# Fitting an antibody Fv to a cyanobacterial Hfq-related protein

The surface in question is a patch of strands and neighbouring loops on an Hfq-related domain-containing protein from Cyanobacteriota. It mixes small hydrophobic side chains with polar and charged ones.

Target sequence: MTAFDTGFPSVRQIQSFIKNKTPIEIGLMTNKTLEGVVKWQDQNCLSLVTTSQEKILVWIQAIAYIRYR

Starting Fv: VH: QVQLVQSGAEVKKPGASVKVSCKAFGYTFTDYQMHWVRQAPGQGLEWVGWIDPEDGDTNYAQKFQGRVTMTRDTSISTAYMELSRLRSDDTAVYYCARDLFEWPRISGLGYWGQGTMVTVSS VL: DIQMTQSPSSVSASVGDRVTIACRASQSVSKYLNWYQQRPGKAPQLLIYAASNLQSGVPSRFSGSGSGTDFTLTINSLQPEDFATYYCQQSYDDPYTFGGGTKLEIK

Computed backbone of the complex, before any changes:
Amino acid sequence: MTAFDTGFPSVRQIQSFIKNKTPIEIGLMTNKTLEGVVKWQDQNCLSLVTTSQEKILVWIQAIAYIRYR
Amino acid sequence: QVQLVQSGAEVKKPGASVKVSCKAFGYTFTDYQMHWVRQAPGQGLEWVGWIDPEDGDTNYAQKFQGRVTMTRDTSISTAYMELSRLRSDDTAVYYCARDLFEWPRISGLGYWGQGTMVTVSS
Amino acid sequence: DIQMTQSPSSVSASVGDRVTIACRASQSVSKYLNWYQQRPGKAPQLLIYAASNLQSGVPSRFSGSGSGTDFTLTINSLQPEDFATYYCQQSYDDPYTFGGGTKLEIK
Repeated sequence: MTAFDTGFPSVRQIQSFIKNKTPIEIGLMTNKTLEGVVKWQDQNCLSLVTTSQEKILVWIQAIAYIRYR
Repeated sequence: QVQLVQSGAEVKKPGASVKVSCKAFGYTFTDYQMHWVRQAPGQGLEWVGWIDPEDGDTNYAQKFQGRVTMTRDTSISTAYMELSRLRSDDTAVYYCARDLFEWPRISGLGYWGQGTMVTVSS
Repeated sequence: DIQMTQSPSSVSASVGDRVTIACRASQSVSKYLNWYQQRPGKAPQLLIYAASNLQSGVPSRFSGSGSGTDFTLTINSLQPEDFATYYCQQSYDDPYTFGGGTKLEIK
């Protein structure tokens, strides 16, 4: 089942980032950070475009935190 | 090639409205936000707002909220900005501008229309 | 709103000079800072996006640096065609806001 459950607050928060083009910082479990905007999400991934114009598919399980304002 | 072509100059009296058009060429109109920026004579640049042509969503700078309406007609790839209750300090060149890349914020305004002079005088 | 303060408001320089223009944001805009050139009677043109990336077709004598609140546009070896007004602009948050501009006059 690929239920992308919009009932979860985390899914809704990321939906808000996508709609508003909110600048975010993604902290990876490796201590590396990425900064940019989220283009889309699914149950496994976030598609991020960074400030250096890199397009990165970030696997959600690799994310330690998302910092936003 | 990407090109933005705006409607011609307008002269208006205080209290009137003006509607400026911006026709887009050379790209998929609905894939990019369209911004409007104005410049009073001899002065700097001022952001008015953006429209997302895909769904018509808009965001306006607070000073224009209630007086500006941005719309689009996707069948002719054209964005519009209407400013109502004009005042003499609305005299400016109004530009449409598109983000350089499909995703906003992480790039600047890469393509600009030629500008539309709107003069508001008694 | 995020205020952008540009300095100097004008500068007079000779061909071949190095010119530096500063832009300060009232709060961090990370690297979401763009630079524009506007020649008299023309629409602005994007020079630099995301603080330091040169737009296609912009001569390499232009460079941008900075992150957070303090940003710099540098023009090395000034050319006669660089006579223009320069604006910084943040794209971090709505409303997008511009600096007040720097008028560059060529002696």

H: and L: mark the binder's heavy and light chains, each numbered sequentially, and unprefixed residues belong to the target. Every structure and outcome here is computed by a prediction model, with nothing measured in a lab. Each trial modifies the incumbent, the best design so far, and is judged against it.

## CDR-H3 and the light-chain loops

Trial 1 changes H:phenylalanine 101 to serine, H:isoleucine 106 to proline, L:serine 28 to asparagine and L:tyrosine 32 to lysine. The starting Fv has no reliable placement on the target, so its contacts are unknown. The predicted effect is negative, and the variant offers no dependable contacts to explain why.

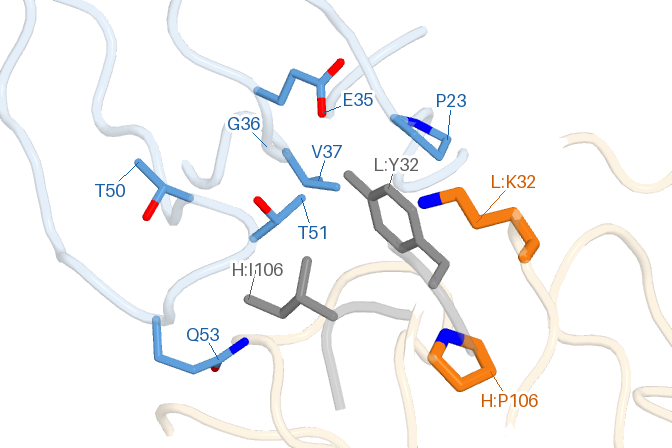
L:tyrosine 32 to lysine and H:isoleucine 106 to proline near Pro23, Glu35 and Thr51, with old side chains gray, new ones orange and target residues blue. In every panel, a dashed line is a polar contact in that particular model; a bond that most other predictions lack is treated as absent in the text.

Trial 2 tries H:serine 107 to threonine and L:asparagine 53 to glutamate, adding a methyl group and a negative charge. Predicted affinity decreases, and the placement stays uncertain.

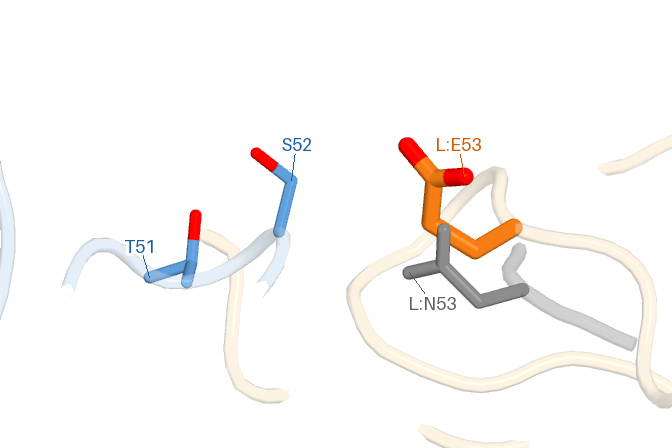
L:asparagine 53 to glutamate near Thr51 and Ser52.

Trial 3 adds two aromatic rings, through H:isoleucine 106 to phenylalanine and L:asparagine 53 to phenylalanine. The pair is expected to hurt, again without a trustworthy structure to interpret.

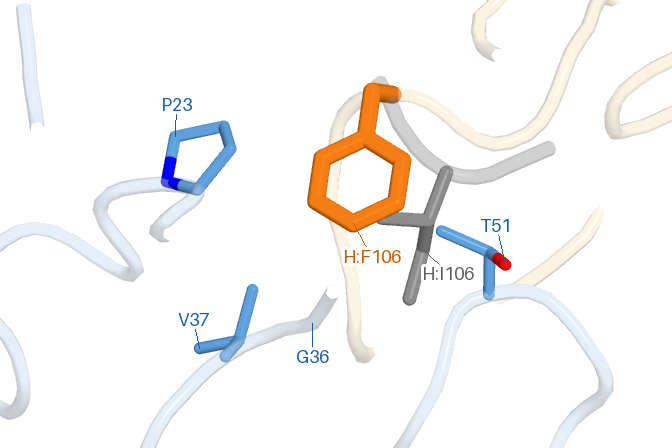
H:isoleucine 106 to phenylalanine near Val37 and Thr51, with the old binder overlaid on the new pose.

Trial 4, also from the starting Fv, changes H:tryptophan 103 to leucine and L:tyrosine 92 to tryptophan. Predicted affinity increases, and this becomes the incumbent. A defined interface emerges: H:Leu103 rests against Lys21, Val37, Lys39 and Val49, while L:Trp92 spans Pro23, Ile24, Arg67, Tyr68 and Arg69. The broad indole plausibly covers that patch better than a phenol, though the credit cannot be divided here.

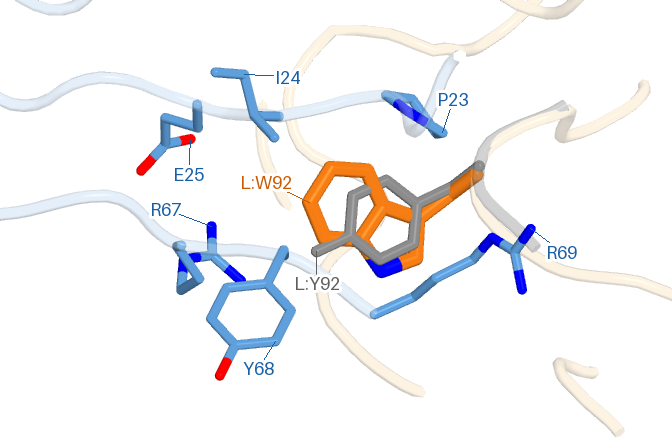
L:tyrosine 92 to tryptophan near Pro23, Arg67 and Arg69, with the old binder overlaid on the new pose.

## Around Val37, Val49 and Pro23

Trial 5 changes H:glutamate 54 to threonine, H:leucine 103 to phenylalanine, H:isoleucine 106 to glutamate and L:serine 30 to aspartate. H:Glu54 has no lasting contact, H:Leu103 covers the valines, H:Ile106 touches Gly36, Val37 and Thr51, and L:Ser30 hydrogen-bonds to Glu25. Predicted affinity drops sharply, and the Fv no longer docks convincingly. One carboxylate beside Val37 and another facing Glu25 are likely liabilities.

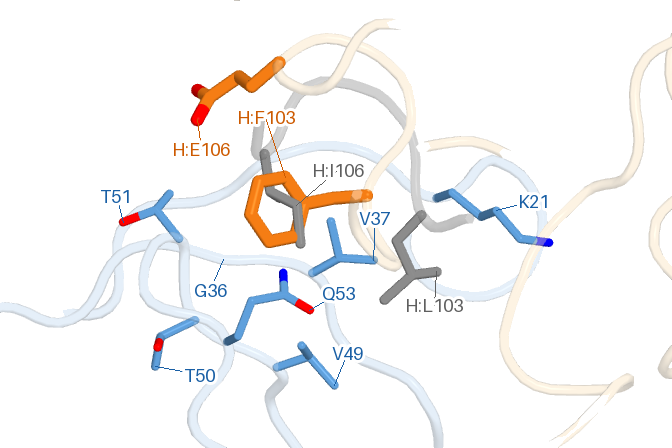
H:leucine 103 to phenylalanine and H:isoleucine 106 to glutamate near Val37, Val49 and Thr51.

Trial 6 combines H:phenylalanine 101 to isoleucine, H:leucine 103 to tryptophan, H:arginine 105 to lysine and L:tryptophan 92 to tyrosine. This reverses trial 4 and alters H:Phe101, which touches Gln53, and H:Arg105, which touches Pro23. The predicted effect is strongly negative, with no settled binding mode. Reduced coverage of Pro23 may contribute.

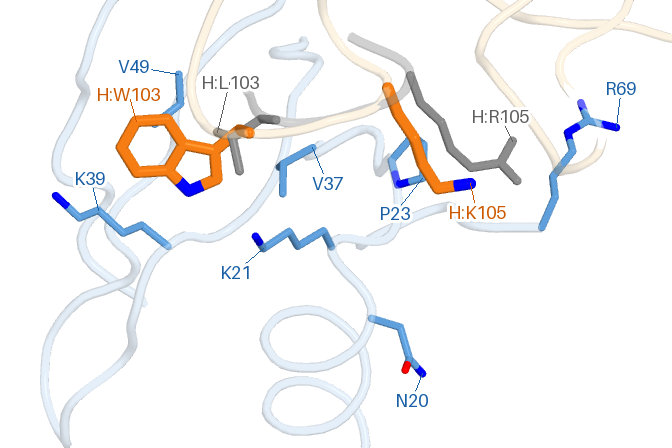
H:leucine 103 to tryptophan and H:arginine 105 to lysine near Lys21, Pro23 and Val37.

Trial 7 changes H:proline 104 to tryptophan, L:lysine 31 to glutamine, L:tyrosine 32 to glutamine and L:tryptophan 92 to glutamate. H:Pro104 touches Lys21, and L:Lys31 touches Glu35. L:Tyr32 shares Pro23 and Ile24 with L:Trp92, contacts Glu35 and Thr51, and hydrogen-bonds to the backbone of Ile24 and Gly36. The set is expected to hurt badly. Docking becomes unreliable, perhaps because two aromatic surfaces disappear together.

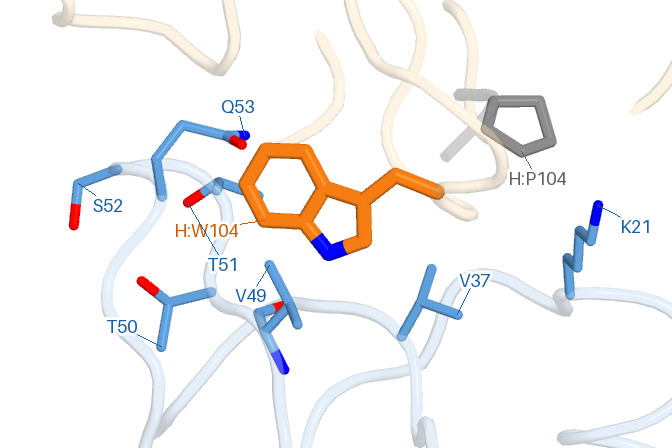
H:proline 104 to tryptophan near Lys21 and Val49, with the variant overlaid on the earlier pose.

Trial 8 brings H:arginine 105 to lysine, H:isoleucine 106 to threonine, L:tyrosine 32 to threonine and L:aspartate 93 to glutamate. The first three residues cover the area from Pro23 to Thr51, while L:Asp93 grazes Arg69. Predicted affinity falls steeply, and no clear pose remains. Threonine is probably too short to reach the tyrosine's backbone partners.

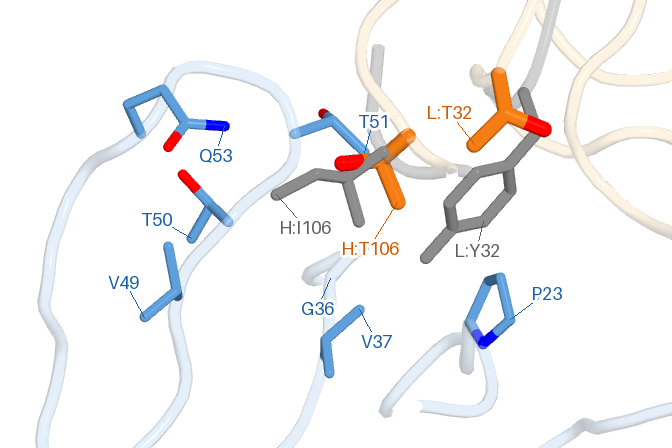
H:isoleucine 106 to threonine and L:tyrosine 32 to threonine near Pro23, Gly36 and Thr51.

Trial 9 changes H:glutamine 33 to glutamate, H:aspartate 99 to proline, H:phenylalanine 101 to isoleucine and H:leucine 103 to tryptophan. The first two lack persistent target contacts, H:Phe101 meets Gln53, and H:Leu103 lies among the valines and lysines. The predicted effect is strongly positive, and all four mutations enter the incumbent.

H:Ile101 and H:Trp103 keep their predecessors' partners. Elsewhere, H:Glu102 gains a backbone hydrogen bond to Lys21, H:Ile106 reaches Val49 and L:Tyr49 meets Gln53, while H:Pro104 leaves Lys21. H:Glu33 and H:Pro99 still make no steady contact, so any benefit from them is presumably indirect, such as proline restricting the shape of CDR-H3.

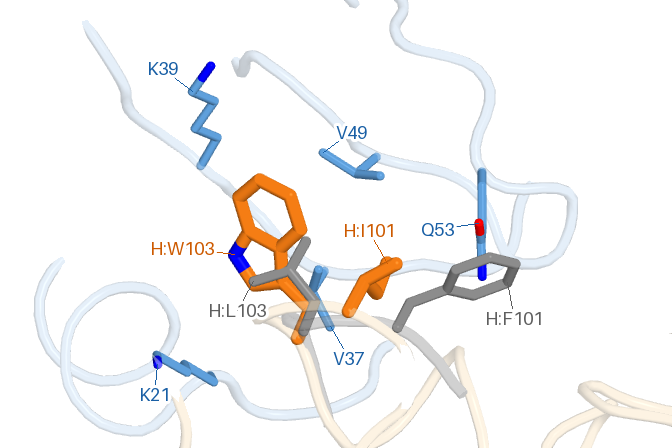
H:leucine 103 to tryptophan and H:phenylalanine 101 to isoleucine near Lys39, Val49 and Gln53.

Trial 10 tests H:isoleucine 106 to arginine, H:serine 107 to arginine, L:serine 30 to isoleucine and L:tyrosine 32 to glutamate. H:Ile106 contacts both valines, H:Ser107 brushes Gln53, L:Ser30 bonds to Glu25, and L:Tyr32 holds the target backbone. Predicted affinity decreases greatly, and the placement turns uncertain. Charges likely suit these packing sites poorly, and isoleucine lacks serine's hydroxyl.

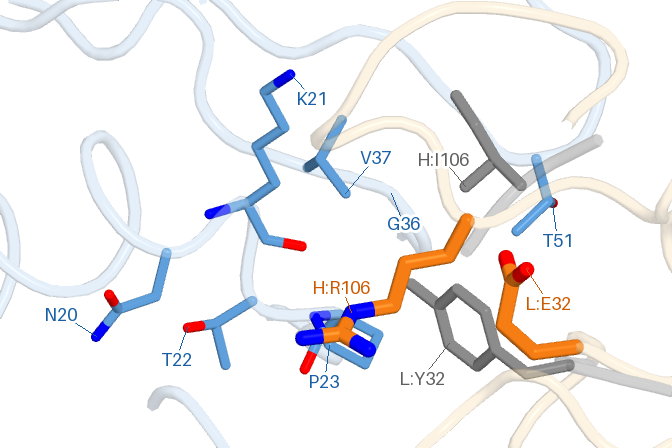
H:isoleucine 106 to arginine and L:tyrosine 32 to glutamate near Pro23 and Val37, with the variant overlaid on the earlier pose.

## The Arg67 to Arg69 edge and its neighbours

Trial 11 returns H:proline 99 to aspartate and L:tryptophan 92 to tyrosine. Only the tryptophan steadily touches the target, bridging Pro23 and this edge. The reversions are expected to hurt severely. No dependable pose survives, possibly because a looser loop compounds a smaller ring.

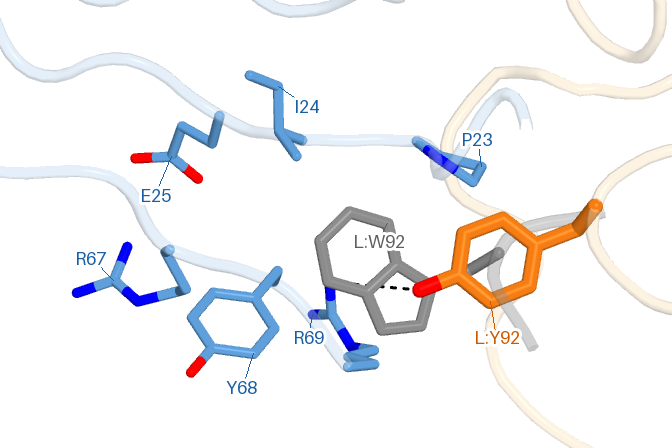
L:tryptophan 92 to tyrosine near Pro23, Arg67 and Arg69.

Trial 12 changes H:arginine 105 to glutamate and L:tryptophan 92 to aspartate, replacing two residues that lean on Pro23. The predicted effect is heavily negative, and the interface loses definition. Despite the target's nearby arginines, negative charge appears to be a poor substitute for packing.

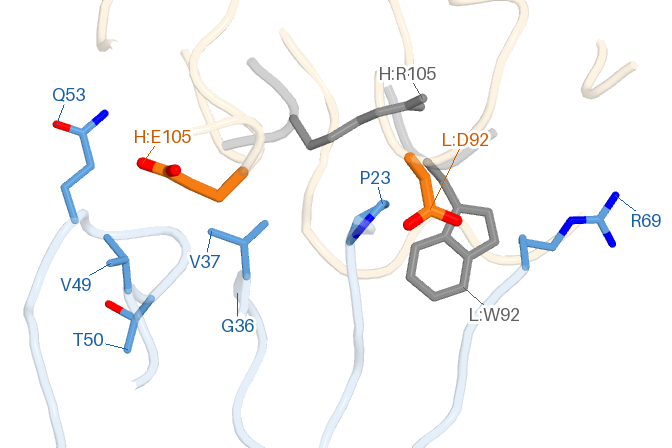
L:tryptophan 92 to aspartate and H:arginine 105 to glutamate near Pro23 and Arg69, with the variant overlaid on the earlier pose.

Trial 13 pairs L:glutamine 27 to tryptophan with L:tyrosine 32 to glutamine. L:Gln27 hydrogen-bonds to Arg69, and L:Tyr32 to the backbone of Ile24 and Gly36. Predicted affinity plunges. L:Trp27 only skims Arg67 and Arg69, and L:Gln32 retains just Pro23. The lost bonds and packing apparently outweigh a new hydrogen bond from L:Tyr49 to Gln53.

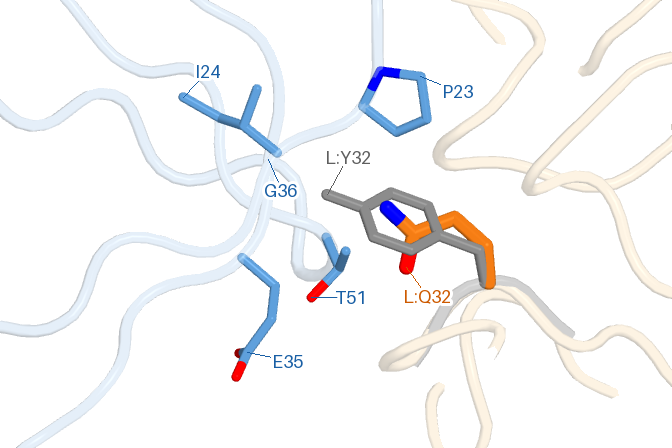
L:tyrosine 32 to glutamine near Pro23, Ile24 and Gly36.

Trial 14 changes H:glutamate 102 to glutamine and L:serine 28 to glutamine. H:Glu102 has a backbone hydrogen bond to Lys21, and L:Ser28 bonds to Arg67. These mutations are expected to hurt. Both bonds fade to glancing contacts. Glutamine may be too long for the serine's place, while the reason for losing the backbone bond is unclear.

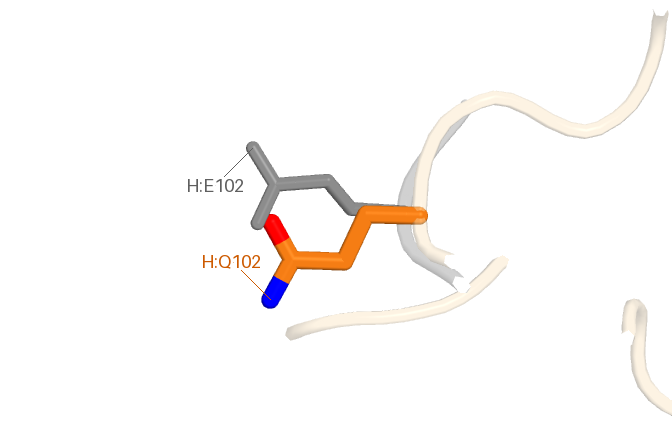
H:glutamate 102 to glutamine, with no target residue near enough to draw.

## From Gln53 across to Ile24

Trial 15 changes H:isoleucine 101 to threonine and L:tryptophan 92 to tyrosine, at the Gln53 contact and the Pro23 to Arg69 bridge respectively. Predicted affinity decreases. H:Thr101 hardly reaches Gln53, and L:Tyr92 keeps only Arg69. L:Ser30 switches its bond from Glu25 to Glu35, L:Lys31 leaves Glu35, and H:Glu102 loses its bond to Lys21. The smaller ring may let the interface shift.

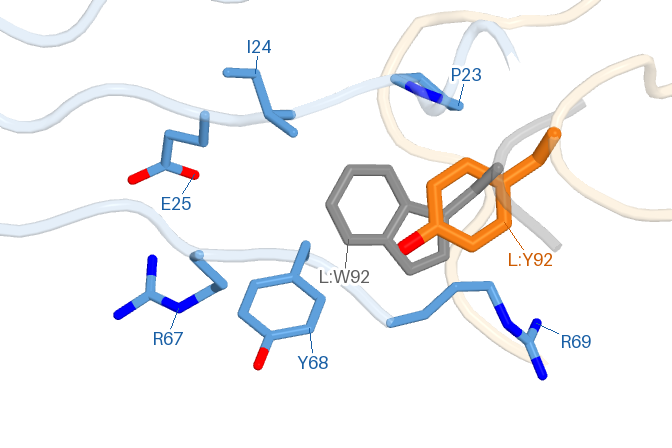
L:tryptophan 92 to tyrosine near Ile24, Tyr68 and Arg69.

Trial 16 pairs H:isoleucine 101 to threonine with H:tryptophan 103 to leucine. H:Ile101 touches Gln53, and H:Trp103 touches Lys21, Val37, Lys39 and Val49. The pair is expected to help and joins the incumbent. H:Thr101 grazes Gln53, H:Leu103 keeps all but Val37, and H:Ile106 leaves Gly36 and Val37, so contacts do not explain the gain. Threonine's presence here does suggest that the tyrosine caused the decline in trial 15.

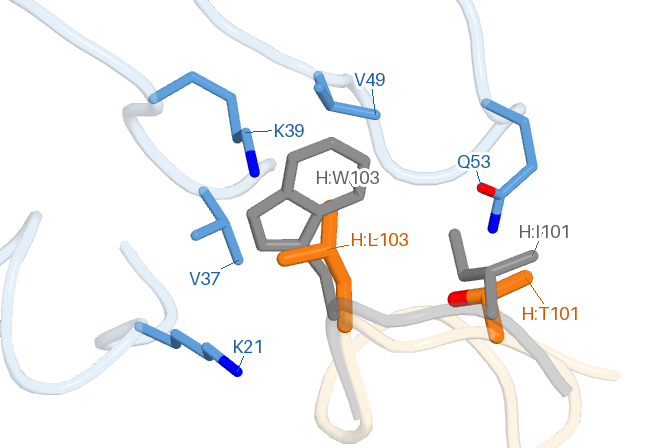
H:tryptophan 103 to leucine and H:isoleucine 101 to threonine near Lys39, Val49 and Gln53.

Trial 17 changes L:serine 28 to threonine and L:tyrosine 32 to serine, the hydrogen-bond partners of Arg67 and of the Ile24 and Gly36 backbone respectively. The predicted effect is strongly negative. L:Thr28 merely brushes Arg67, as L:Ser32 does Pro23. L:Gln27 and L:Ser30 lose their bonds too, although H:Leu103 and H:Ile106 regain Val37. A hydroxyl probably needs the ring to carry it to the backbone.

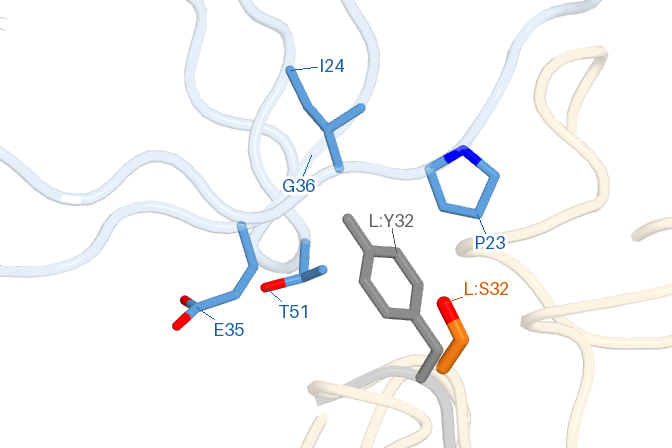
L:tyrosine 32 to serine near Pro23, Ile24 and Gly36.

## The whole interface

The best design comes from trial 16, with predicted affinity far above the start. It differs by H:Glu33, H:Pro99, H:Thr101, H:Leu103 and L:Trp92.

Final Fv: VH: QVQLVQSGAEVKKPGASVKVSCKAFGYTFTDYEMHWVRQAPGQGLEWVGWIDPEDGDTNYAQKFQGRVTMTRDTSISTAYMELSRLRSDDTAVYYCARPLTELPRISGLGYWGQGTMVTVSS VL: DIQMTQSPSSVSASVGDRVTIACRASQSVSKYLNWYQQRPGKAPQLLIYAASNLQSGVPSRFSGSGSGTDFTLTINSLQPEDFATYYCQQSWDDPYTFGGGTKLEIK

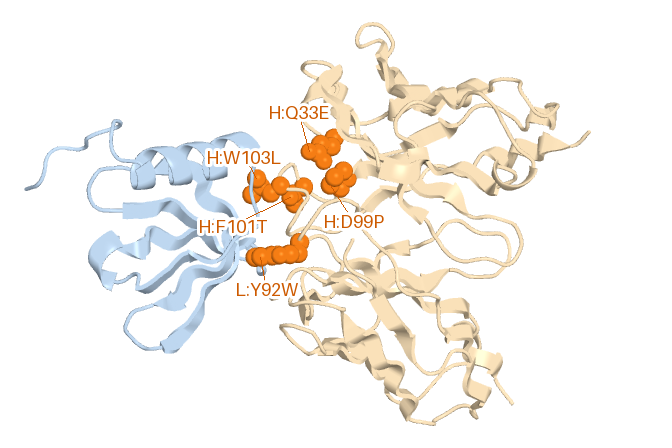
The final complex, with the target pale blue, the binder pale orange and side chains that differ from the start as orange spheres.

The predictions favor two aromatics around Pro23: L:Trp92 extending to Arg67, Tyr68 and Arg69, and L:Tyr32 bonding to the Ile24 and Gly36 backbone. Every trial replacing either lowers predicted affinity, though always alongside other mutations. Polar residues suit the rim, where L:Gln27 bonds to Arg69, L:Ser28 to Arg67 and L:Ser30 to Glu25, and L:Asp93 forms a salt bridge with Arg69.

In CDR-H3, the models favor hydrophobic H:Leu103 and H:Ile106 around Val49, with tryptophan also accommodated at H:103. H:Arg105 lies against Pro23, and H:Pro99 may shape the loop. The changes to avoid, on this computed evidence, are shrinking either light-chain aromatic, putting charge at H:106, and enlarging the CDR-L1 residues that hydrogen-bond along the rim.